Student: The target is a bacterial DUF4145 domain-containing protein.

Target sequence: MADRALMRIRLKKLDVFGKTVQAMYIQDLIEKVVRLRIFYDRNLHTDSMRGNVIILSSVSHALLSELIEDDHSIRKEALNGLRAGRSGHSDFYRAINSALLLGIVRESTARGLHLLRKLRNDLAHGVALMGDDAEVSQRIQAISEALSAVPNDEPKWVLHGVGIKLIHGICYDYAESHGSSRDAVIAEWEPIRRRILSEGV

Starting nanobody, numbered sequentially along the chain: EVQLVESGGGQVETGGSLRLSCQASGSTFSSYELAWFRQRPGKEREFVATILGDIGIITYGSSVKGRFTISRDNAKSTVYLQMNSLKPEDTAVYYCYAFFFYEDSWGQGTQVTVSS

In silico complex, binder last:
Amino acid sequence: MADRALMRIRLKKLDVFGKTVQAMYIQDLIEKVVRLRIFYDRNLHTDSMRGNVIILSSVSHALLSELIEDDHSIRKEALNGLRAGRSGHSDFYRAINSALLLGIVRESTARGLHLLRKLRNDLAHGVALMGDDAEVSQRIQAISEALSAVPNDEPKWVLHGVGIKLIHGICYDYAESHGSSRDAVIAEWEPIRRRILSEGV
Amino acid sequence: EVQLVESGGGQVETGGSLRLSCQASGSTFSSYELAWFRQRPGKEREFVATILGDIGIITYGSSVKGRFTISRDNAKSTVYLQMNSLKPEDTAVYYCYAFFFYEDSWGQGTQVTVSS
């Protein structure tokens, strides 16, 4: 009795950090990703590649920030005290690099995200994209090649496929880094998506 | 892995119609993003139409919009391309495409020939 009670207390104490990490079960991850994917799909502009790059960047940044914040909450609880009030992930560059260092995304996903970030920045600040949709299309194609996305000469479709692969890539990378399997992600995706769509989305 | 088999190609006169079918097997069909592409003689493979998941968000290439219609039947694991008002420029090998996460699959293609 005392021996089992002591074992349960040790496992529960170790499980506080492990269970807290496991508190985002695969279903919680997939629900976040499905909702962001639906948002991305519904906010695509038919005639604005600039707008679509901004939307994809924003969705990607938001997803990374949520996953990083969950990890930081666990780490902050473990380390306690001295980091109160620090807001570390206000920009896309730092979010991508933090996700890579924390093992939230793999190197190929981070590379695609950085290419997207550079394009978004050039659209916001650079002269190179003033009135030159051909250059934007070339940049999107480069991202597509980095992600092994579908070959396509229609820029809207390429960007849509890129977005799907980035959003799903973050999902897969996070699941693998947290001990889940590819089969588990696939098995849970359709039931969760169907439920969310039935909510009148 | 999903396997895709196209059918319904053939020869038709200008102004005619054809319906292409693509039968899927091997996994859960309703989760797949589905598309049609074509490769015209001497050209690169080009986008024709896509239908996204259960929501049914549909996009067409500009050269076929208004003439072609994509649809899916999840009970039959099939995606269709209804091609109306066909032109000689629509002569191509038409490919079915499906993807889900990192996995994508192409059909072997079906020939459509539109005569003058």
């Amino acid at each position: 009795m005392a021996d089992r009670a002591l074992m349960r207390i040790r496992l529960k104490k170790l499980d506080v950090f492990g269970k807290t990490v496991q508190a985002m079960y695969i279903q919680d991850l997939i629900e976040k990703v499905v909702r962001l994917r639906i948002f991305y799909d519904r906010n695509l502009h038919t005639d604005s590649m600039r707008g679509n790059v901004i939307i994809l960047s924003s969705v990607s940044h938001a997803l990374l920030s949520e996953l990083i914040e969950d990890d930081h909450s666990i780490r902050k609880e473990a380390l306690n005290g001295l980091r109160a009030g620090r807001s570390g992930h206000s920009d896309f560059y730092r979010a991508i690099n933090s996700a890579l260092l924390l093992g939230i995304v793999r190197e190929s996903t981070a590379r695609g995200l950085h290419l997207l970030r550079k394009l978004r920045n050039d659209l916001a600040h650079g002269v190179a994209l003033m009135g030159d949709d051909a250059e934007v299309s070339q940049r999107i194609q480069a991202i597509s090649e980095a992600l092994s996305a579908v070959p396509n000469d229609e820029p809207k479709w390429v960007l849509h496929g890129v977005g799907i692969k980035l959003i799903h890539g973050i999902c897969y990378d996070y699941a693998e880094s947290h001990g889940s399997s590819r089969d588990a992600v696939i098995a849970e995706w359709e039931p969760i998506r169907r439920r969310i769509l039935s909510e009148g989305v | 892995e999903v396997q895709l088999v196209e059918s319904g190609g053939g020869q038709v006169e200008t102004g005619g119609s054809l319906r292409l079918s693509c039968q899927a097997s091997g996994s859960t069909f309703s989760s797949y993003e589905l598309a049609w592409f074509r490769q015209r003689p001497g050209k690169e493979r080009e986008f024709v139409a896509t239908i996204l998941g259960d929501i049914g968000i549909i996009t067409y290439g500009s050269s076929v919009k208004g003439r072609f219609t994509i649809s899916r039947d999840n009970a039959k694991s099939t995606v269709y391309l209804q091609m109306n008002s066909l032109k000689p420029e629509d002569t191509a090998v038409y490919y079915c495409y499906a993807f889900f996460f990192y996995e994508d699959s192409w059909g072997q293609g079906t020939q459509v020939t539109v005569s003058s």

Tutor: All structures and binding changes here are computed predictions, not measurements.

Student: Would D54E in the nanobody's CDR2, with E103L in CDR3, be a gain or a loss for binding?

Tutor: A predicted gain. D54 only grazes the target's R193 and L197. The longer E54 forms a salt bridge with R193, rests against R37 and I38, and makes a backbone hydrogen bond with D41. Position 103 trades a salt bridge with the target's R182 for hydrophobic contact with I186. Glutamate's reach plausibly helps, though the mutations arrive together. Both enter the baseline, our best design so far.

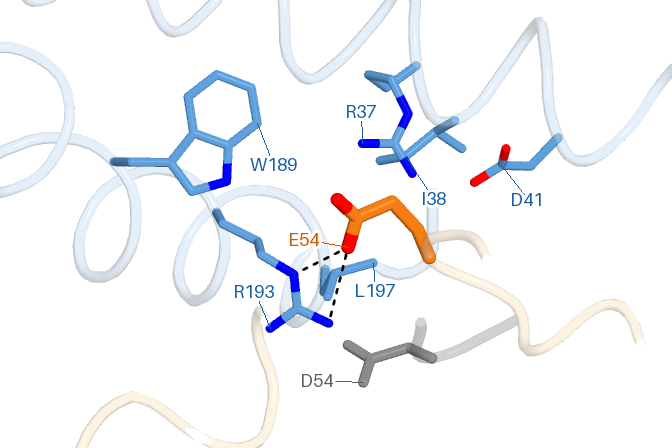
D54E near the target's R37, I38, D41 and R193, with the old side chain gray, the new one orange and target residues blue. Throughout, dashed lines are the polar contacts of just the one model drawn; only those that persist from model to model count as bonds in the text.

Student: Does E54D with I55G, both in CDR2, help or hurt?

Tutor: It hurts predicted binding, so the baseline stays. D54 keeps the salt bridge to the target's R193 but loses R37, I38 and D41. Glycine has no side chain to replace I55's contacts with the target's D41 and R42. Keeping the charge pairing is apparently not enough.

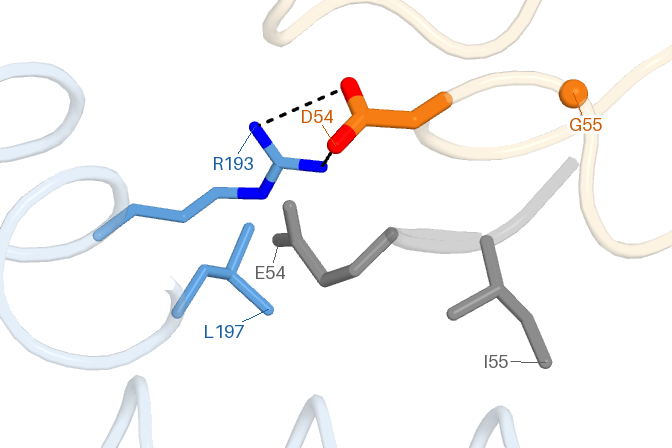
E54D and I55G, with the target's R193 and L197.

Student: If E33R in CDR1 were the only difference from the baseline, would binding remain the same?

Tutor: No, it is expected to fall sharply. E33 pairs with the target's R37 and touches I164. With arginine, the nanobody cannot be placed reliably. A long, positive side chain beside R37 probably brings repulsion and crowding.

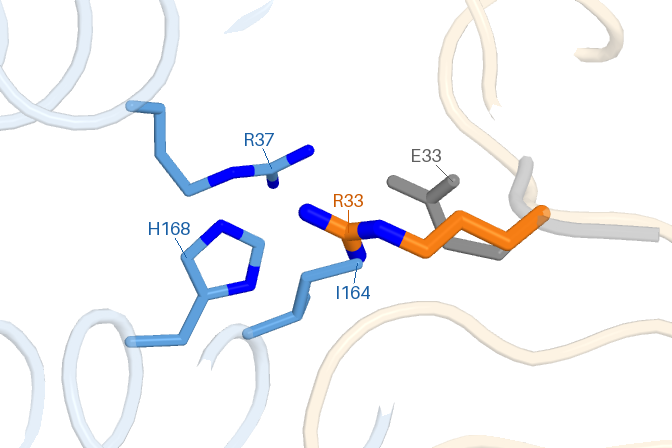
E33R overlaid on the baseline pose, near the target's R37, I164 and H168.

Student: Would G56R in CDR2 with Y102L in CDR3 be a gain or a loss?

Tutor: A computed gain. G56 has no lasting contact, whereas R56 forms a salt bridge with the target's E190 and lies against R193, despite their like charges. Y102 contacts the target's Y172, R182 and I186 and hydrogen-bonds to D183, while L102 merely brushes Y172. The new salt bridge may outweigh those losses, but neither mutation is isolated. Both carry forward.

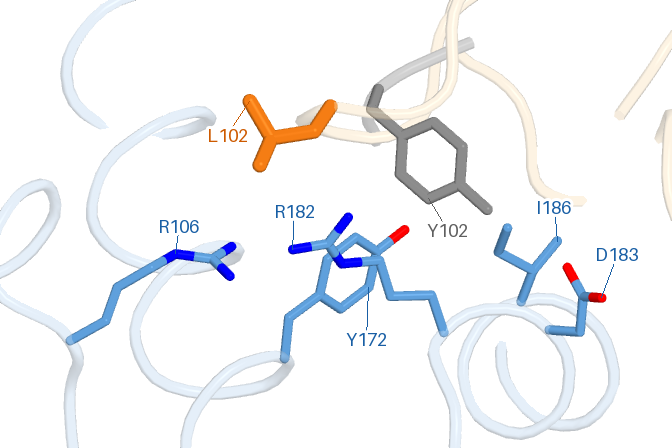
Y102L beside the target's Y172, R182, D183 and I186.

Student: Does G53Y in CDR2 help or hurt?

Tutor: It hurts badly in the prediction, and we keep glycine. G53 sits just within reach of the target's R37, D41, H160 and I164. Tyrosine yields no trustworthy pose, suggesting that there is no room for a ring, or that the loop needs glycine's flexibility.

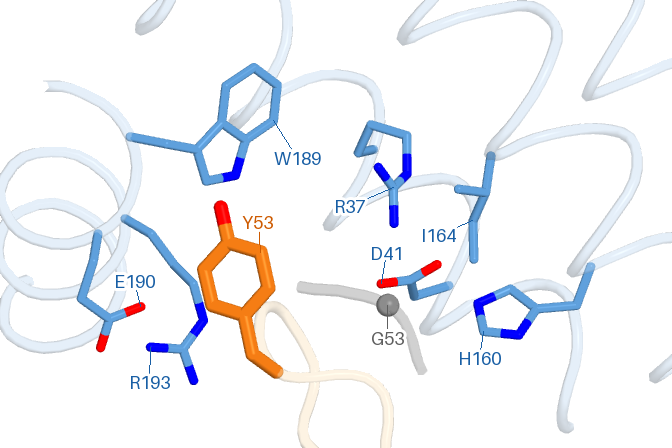
G53Y overlaid on the baseline pose, among the target's R37, D41, H160 and I164.

Student: With R56P in CDR2 and F100L in CDR3, would binding remain the same?

Tutor: No, it is predicted to decrease, so neither stays. Proline gives up R56's contacts with the target's E190 and R193. F100 lies against the target's H168, I186 and W189, but leucine retains only I186. Either the missing salt bridge or the smaller hydrophobic surface could be responsible.

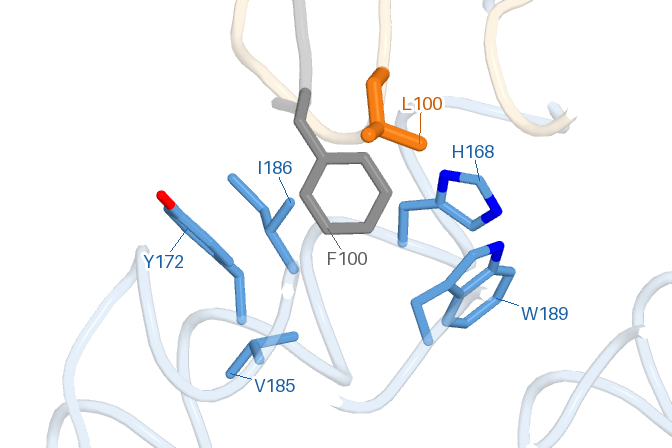
F100L with the target's H168, I186 and W189.

Student: Would E33D in CDR1 be a gain or a loss?

Tutor: A predicted gain, and it joins the baseline. D33 loses the salt bridge to the target's R37 and only skims I164 and H168, so its own contacts don't explain the result. Elsewhere, the nanobody's E54 gains a hydrogen bond to H168, F100 reaches V185, and F47 meets D153. Perhaps a shorter side chain lets the interface settle, which would also fit arginine's poor showing here.

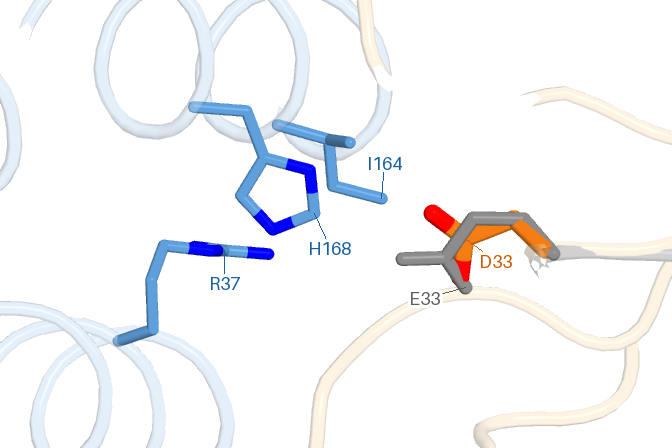
E33D near the target's R37, I164 and H168.

Student: Does L52F in CDR2 with F101Q in CDR3 help or hurt?

Tutor: It hurts modelled binding greatly, and both are dropped. Position 52 moves from the target's V150 and I164 to W157 and H160. F101 covers the target's K165, H168, G169 and Y172, with a backbone hydrogen bond to K165. Glutamine hydrogen-bonds to Y172 and touches H168 and W189, but leaves K165 and G169. A flexible amide may substitute poorly for a flat ring, though L52F could share the blame.

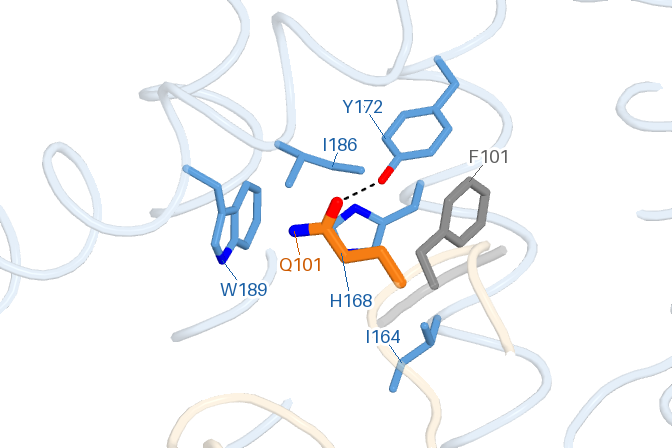
F101Q with the target's H168, Y172 and W189.

Student: If the only differences were E54D and F101I, would binding remain the same?

Tutor: No, a large drop is predicted, with no dependable pose. In this baseline, E54 contacts the target's R37 and I38 and has hydrogen bonds with D41, H168, W189 and R193. Aspartate may be too short to maintain that network, and branched isoleucine may not cover the helix as F101 does.

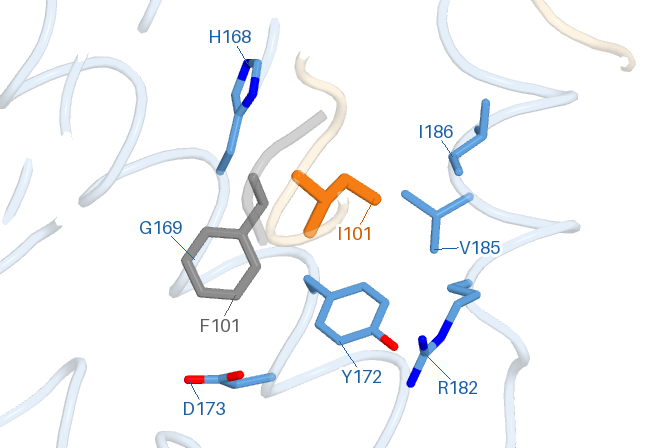
F101I overlaid on the baseline pose, near the target's H168, G169 and Y172.

Student: Would E54D with L103R in CDR3 be a gain or a loss?

Tutor: A large predicted loss. The placement is too uncertain to read new contacts. L103 now rests against the target's R182, so arginine would bring like charges together. That could hurt, but shortening E54 might suffice by itself.

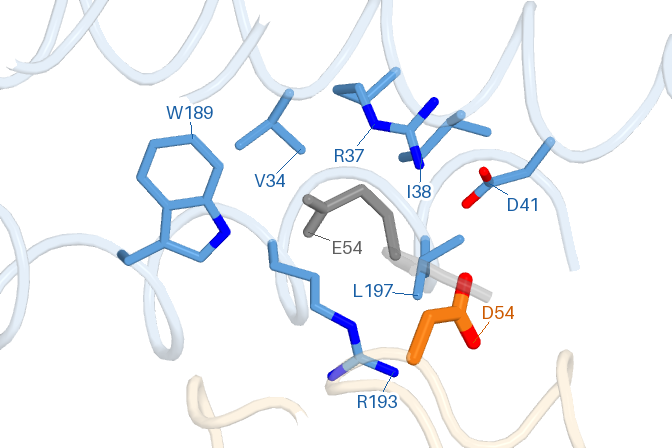
E54D overlaid on the baseline pose, near the target's R37, I38, W189 and R193.

Student: Does I57N in CDR2 with F99M in CDR3 help or hurt?

Tutor: It is expected to hurt considerably. I57 lies against the target's D41, W157 and H160, whereas asparagine offers just a hydrogen bond to D41's backbone. M99 keeps F99's contacts with the target's I164 and K165 but loses V150. The pose shifts, and the nanobody's D33 gains a salt bridge with R37. New polar contacts seem not to repay the lost hydrophobic fit.

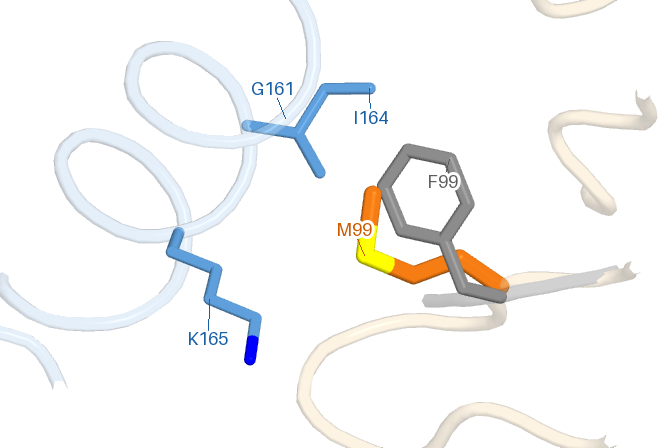
F99M beside the target's I164 and K165.

Student: With L52F and E54D together in CDR2, would binding remain the same?

Tutor: No, it would decrease steeply, by the prediction. F52 keeps the target's I164 but exchanges V150 for H160. D54 is left with only a faint touch on the target's R193, and the nanobody's I55 loses its backbone hydrogen bond with D41. Both mutations appear in other weaker variants, but never alone, so their effects remain entangled.

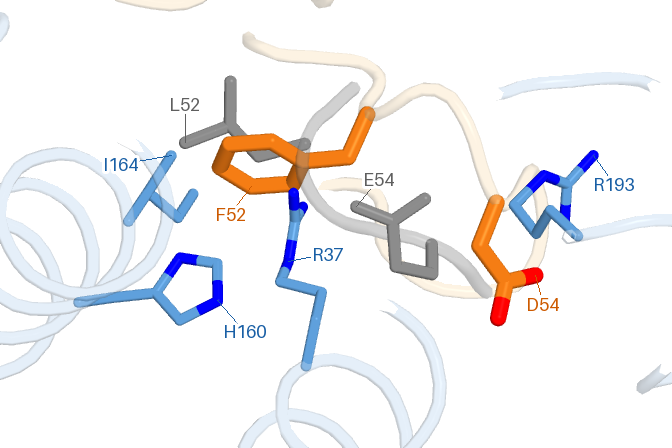
L52F and E54D with the target's R37, H160, I164 and R193.

Student: Would S30A in CDR1 with F100Y in CDR3 be a gain or a loss?

Tutor: A large computed loss. Alanine retains little of S30's contact with the target's E190. F100 nestles against the target's V185, I186 and W189, while tyrosine keeps only I186. The pose moves, and the nanobody's S31 loses its hydrogen bonds to the backbone of I186 and E190. The added hydroxyl may suit this hydrophobic patch poorly, although S30A could contribute.

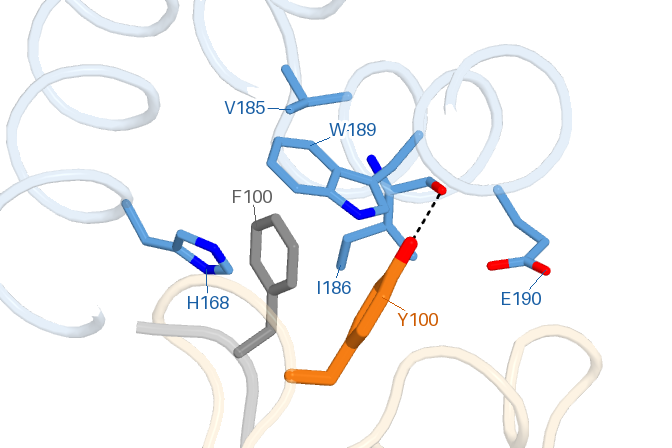
F100Y with the target's V185, I186 and W189.

Student: Does G53N with I57F, both in CDR2, help or hurt?

Tutor: It hurts predicted binding severely, leaving no convincing arrangement of the two proteins. As with tyrosine, asparagine adds bulk where G53 approaches the target closely. Phenylalanine may also crowd the target's D41, W157 and H160, where I57 fits. Both explanations are inferences.

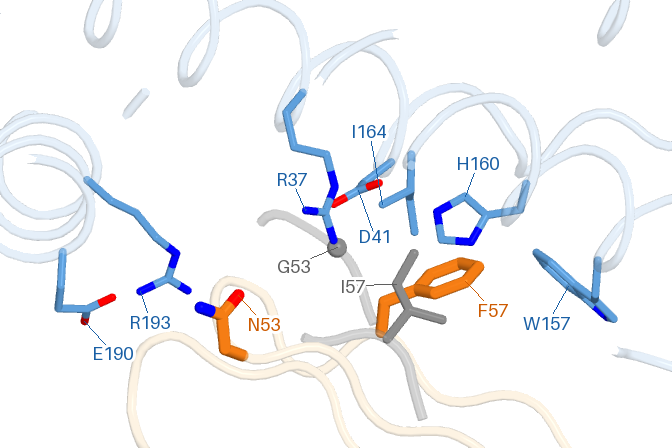
G53N and I57F with the target's R37, D41, W157, H160 and I164.

Student: If F101T in CDR3 were the only difference, would binding remain the same?

Tutor: No, it is predicted to fall a long way. Threonine touches only the target's Y172, losing H168, G169 and K165, including the backbone hydrogen bond. This variant isolates position 101. A broad ring can lie close to a helix where glycine leaves room, and threonine is probably too small to do so. The glutamine and isoleucine variants fit that preference for a ring.

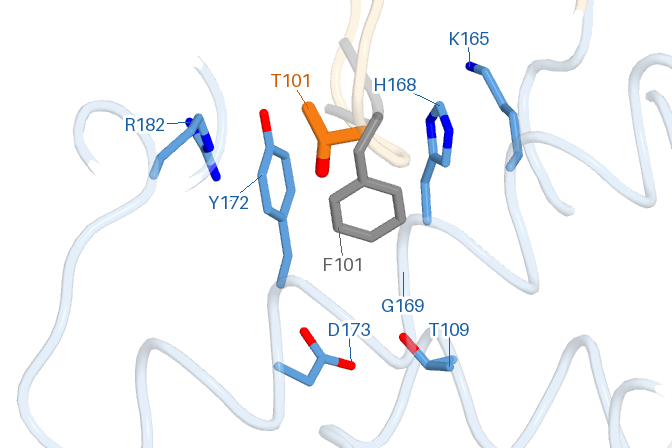
F101T beside the target's K165, H168, G169 and Y172.

Student: Would Y97L with F100N, both in CDR3, be a gain or a loss?

Tutor: A heavy predicted loss, with the binding position unresolved. Y97 has only slight contact with the target's V150 and K165, though it might support the loop. The likelier cause is replacing F100 with a small polar group against the target's V185, I186 and W189, but the pair cannot be separated.

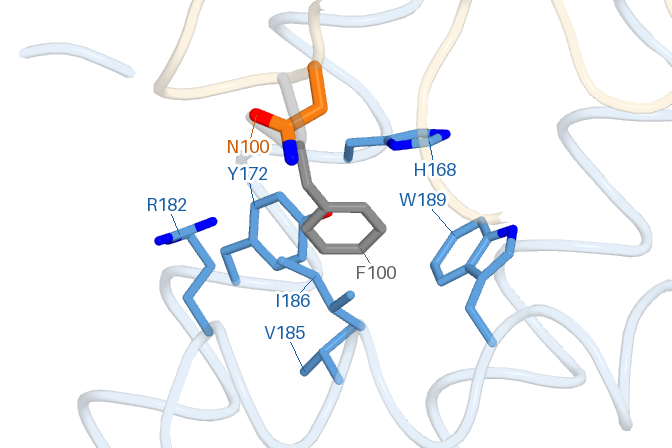
F100N with the target's V185, I186 and W189.

Student: Does E54D with R56G in CDR2 help or hurt?

Tutor: It hurts greatly in the prediction, and no credible pose emerges. These reversions shorten the side chain that reaches the target's H168 and W189 and remove the one that pairs with E190. CDR2 plausibly loses two anchors at once.

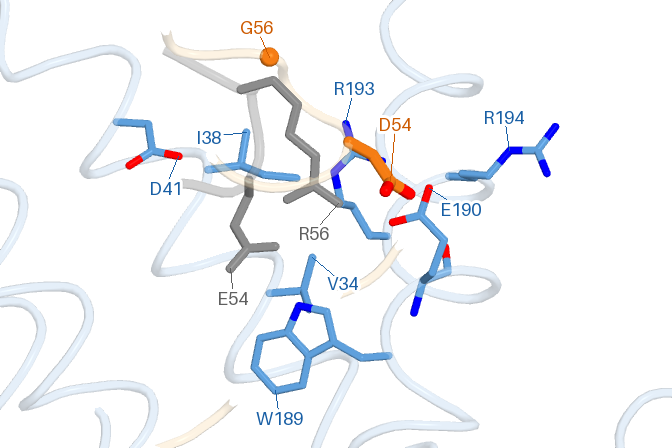
E54D and R56G overlaid on the baseline pose, near the target's W189, E190 and R193.

Student: Which design comes out best overall?

Tutor: The one carrying E33D, D54E, G56R, Y102L and E103L. Its modelled interface is confident, and it is predicted to bind far better than the starting nanobody.

Final sequence: EVQLVESGGGQVETGGSLRLSCQASGSTFSSYDLAWFRQRPGKEREFVATILGEIRIITYGSSVKGRFTISRDNAKSTVYLQMNSLKPEDTAVYYCYAFFFLLDSWGQGTQVTVSS

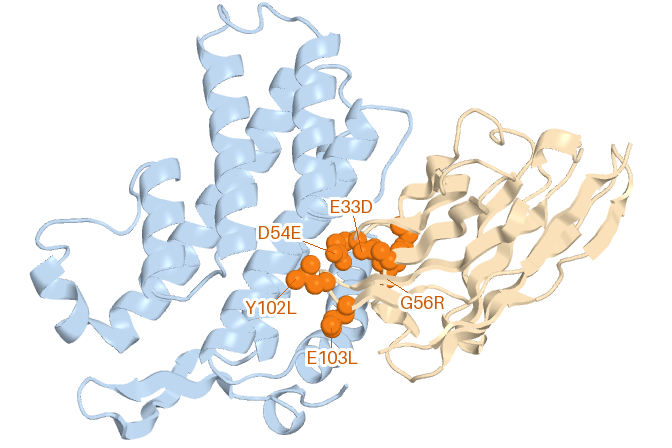
The whole final complex, with the target pale blue, the nanobody pale orange and side chains that differ from the start as orange spheres.

Student: What does this target want from a binder?

Tutor: The predictions favor hydrophobic CDR3 side chains against its helices. The clearest case is the nanobody's F101, spanning the target's K165, H168, G169 and Y172. They also favor F100 against V185, I186 and W189, and F99 against V150, I164 and K165, although those positions change only in pairs.

In CDR2, they favor glutamate's reach at 54, arginine at 56 facing the target's E190, glycine at 53, and aliphatic side chains at 52, 55 and 57. Of these, only position 53 changes alone. In CDR1, the short acidic D33 is preferred, while S31 hydrogen-bonds to the target's backbone. Leucines at 102 and 103 are accepted, without separate evidence of benefit.

The predictions argue against bulk at 53, arginine at 33, shortening 54, and replacing the rings at 100 and 101 with smaller or more polar groups. An extra salt bridge or hydrogen bond is no guarantee of better predicted binding when the surrounding fit is lost.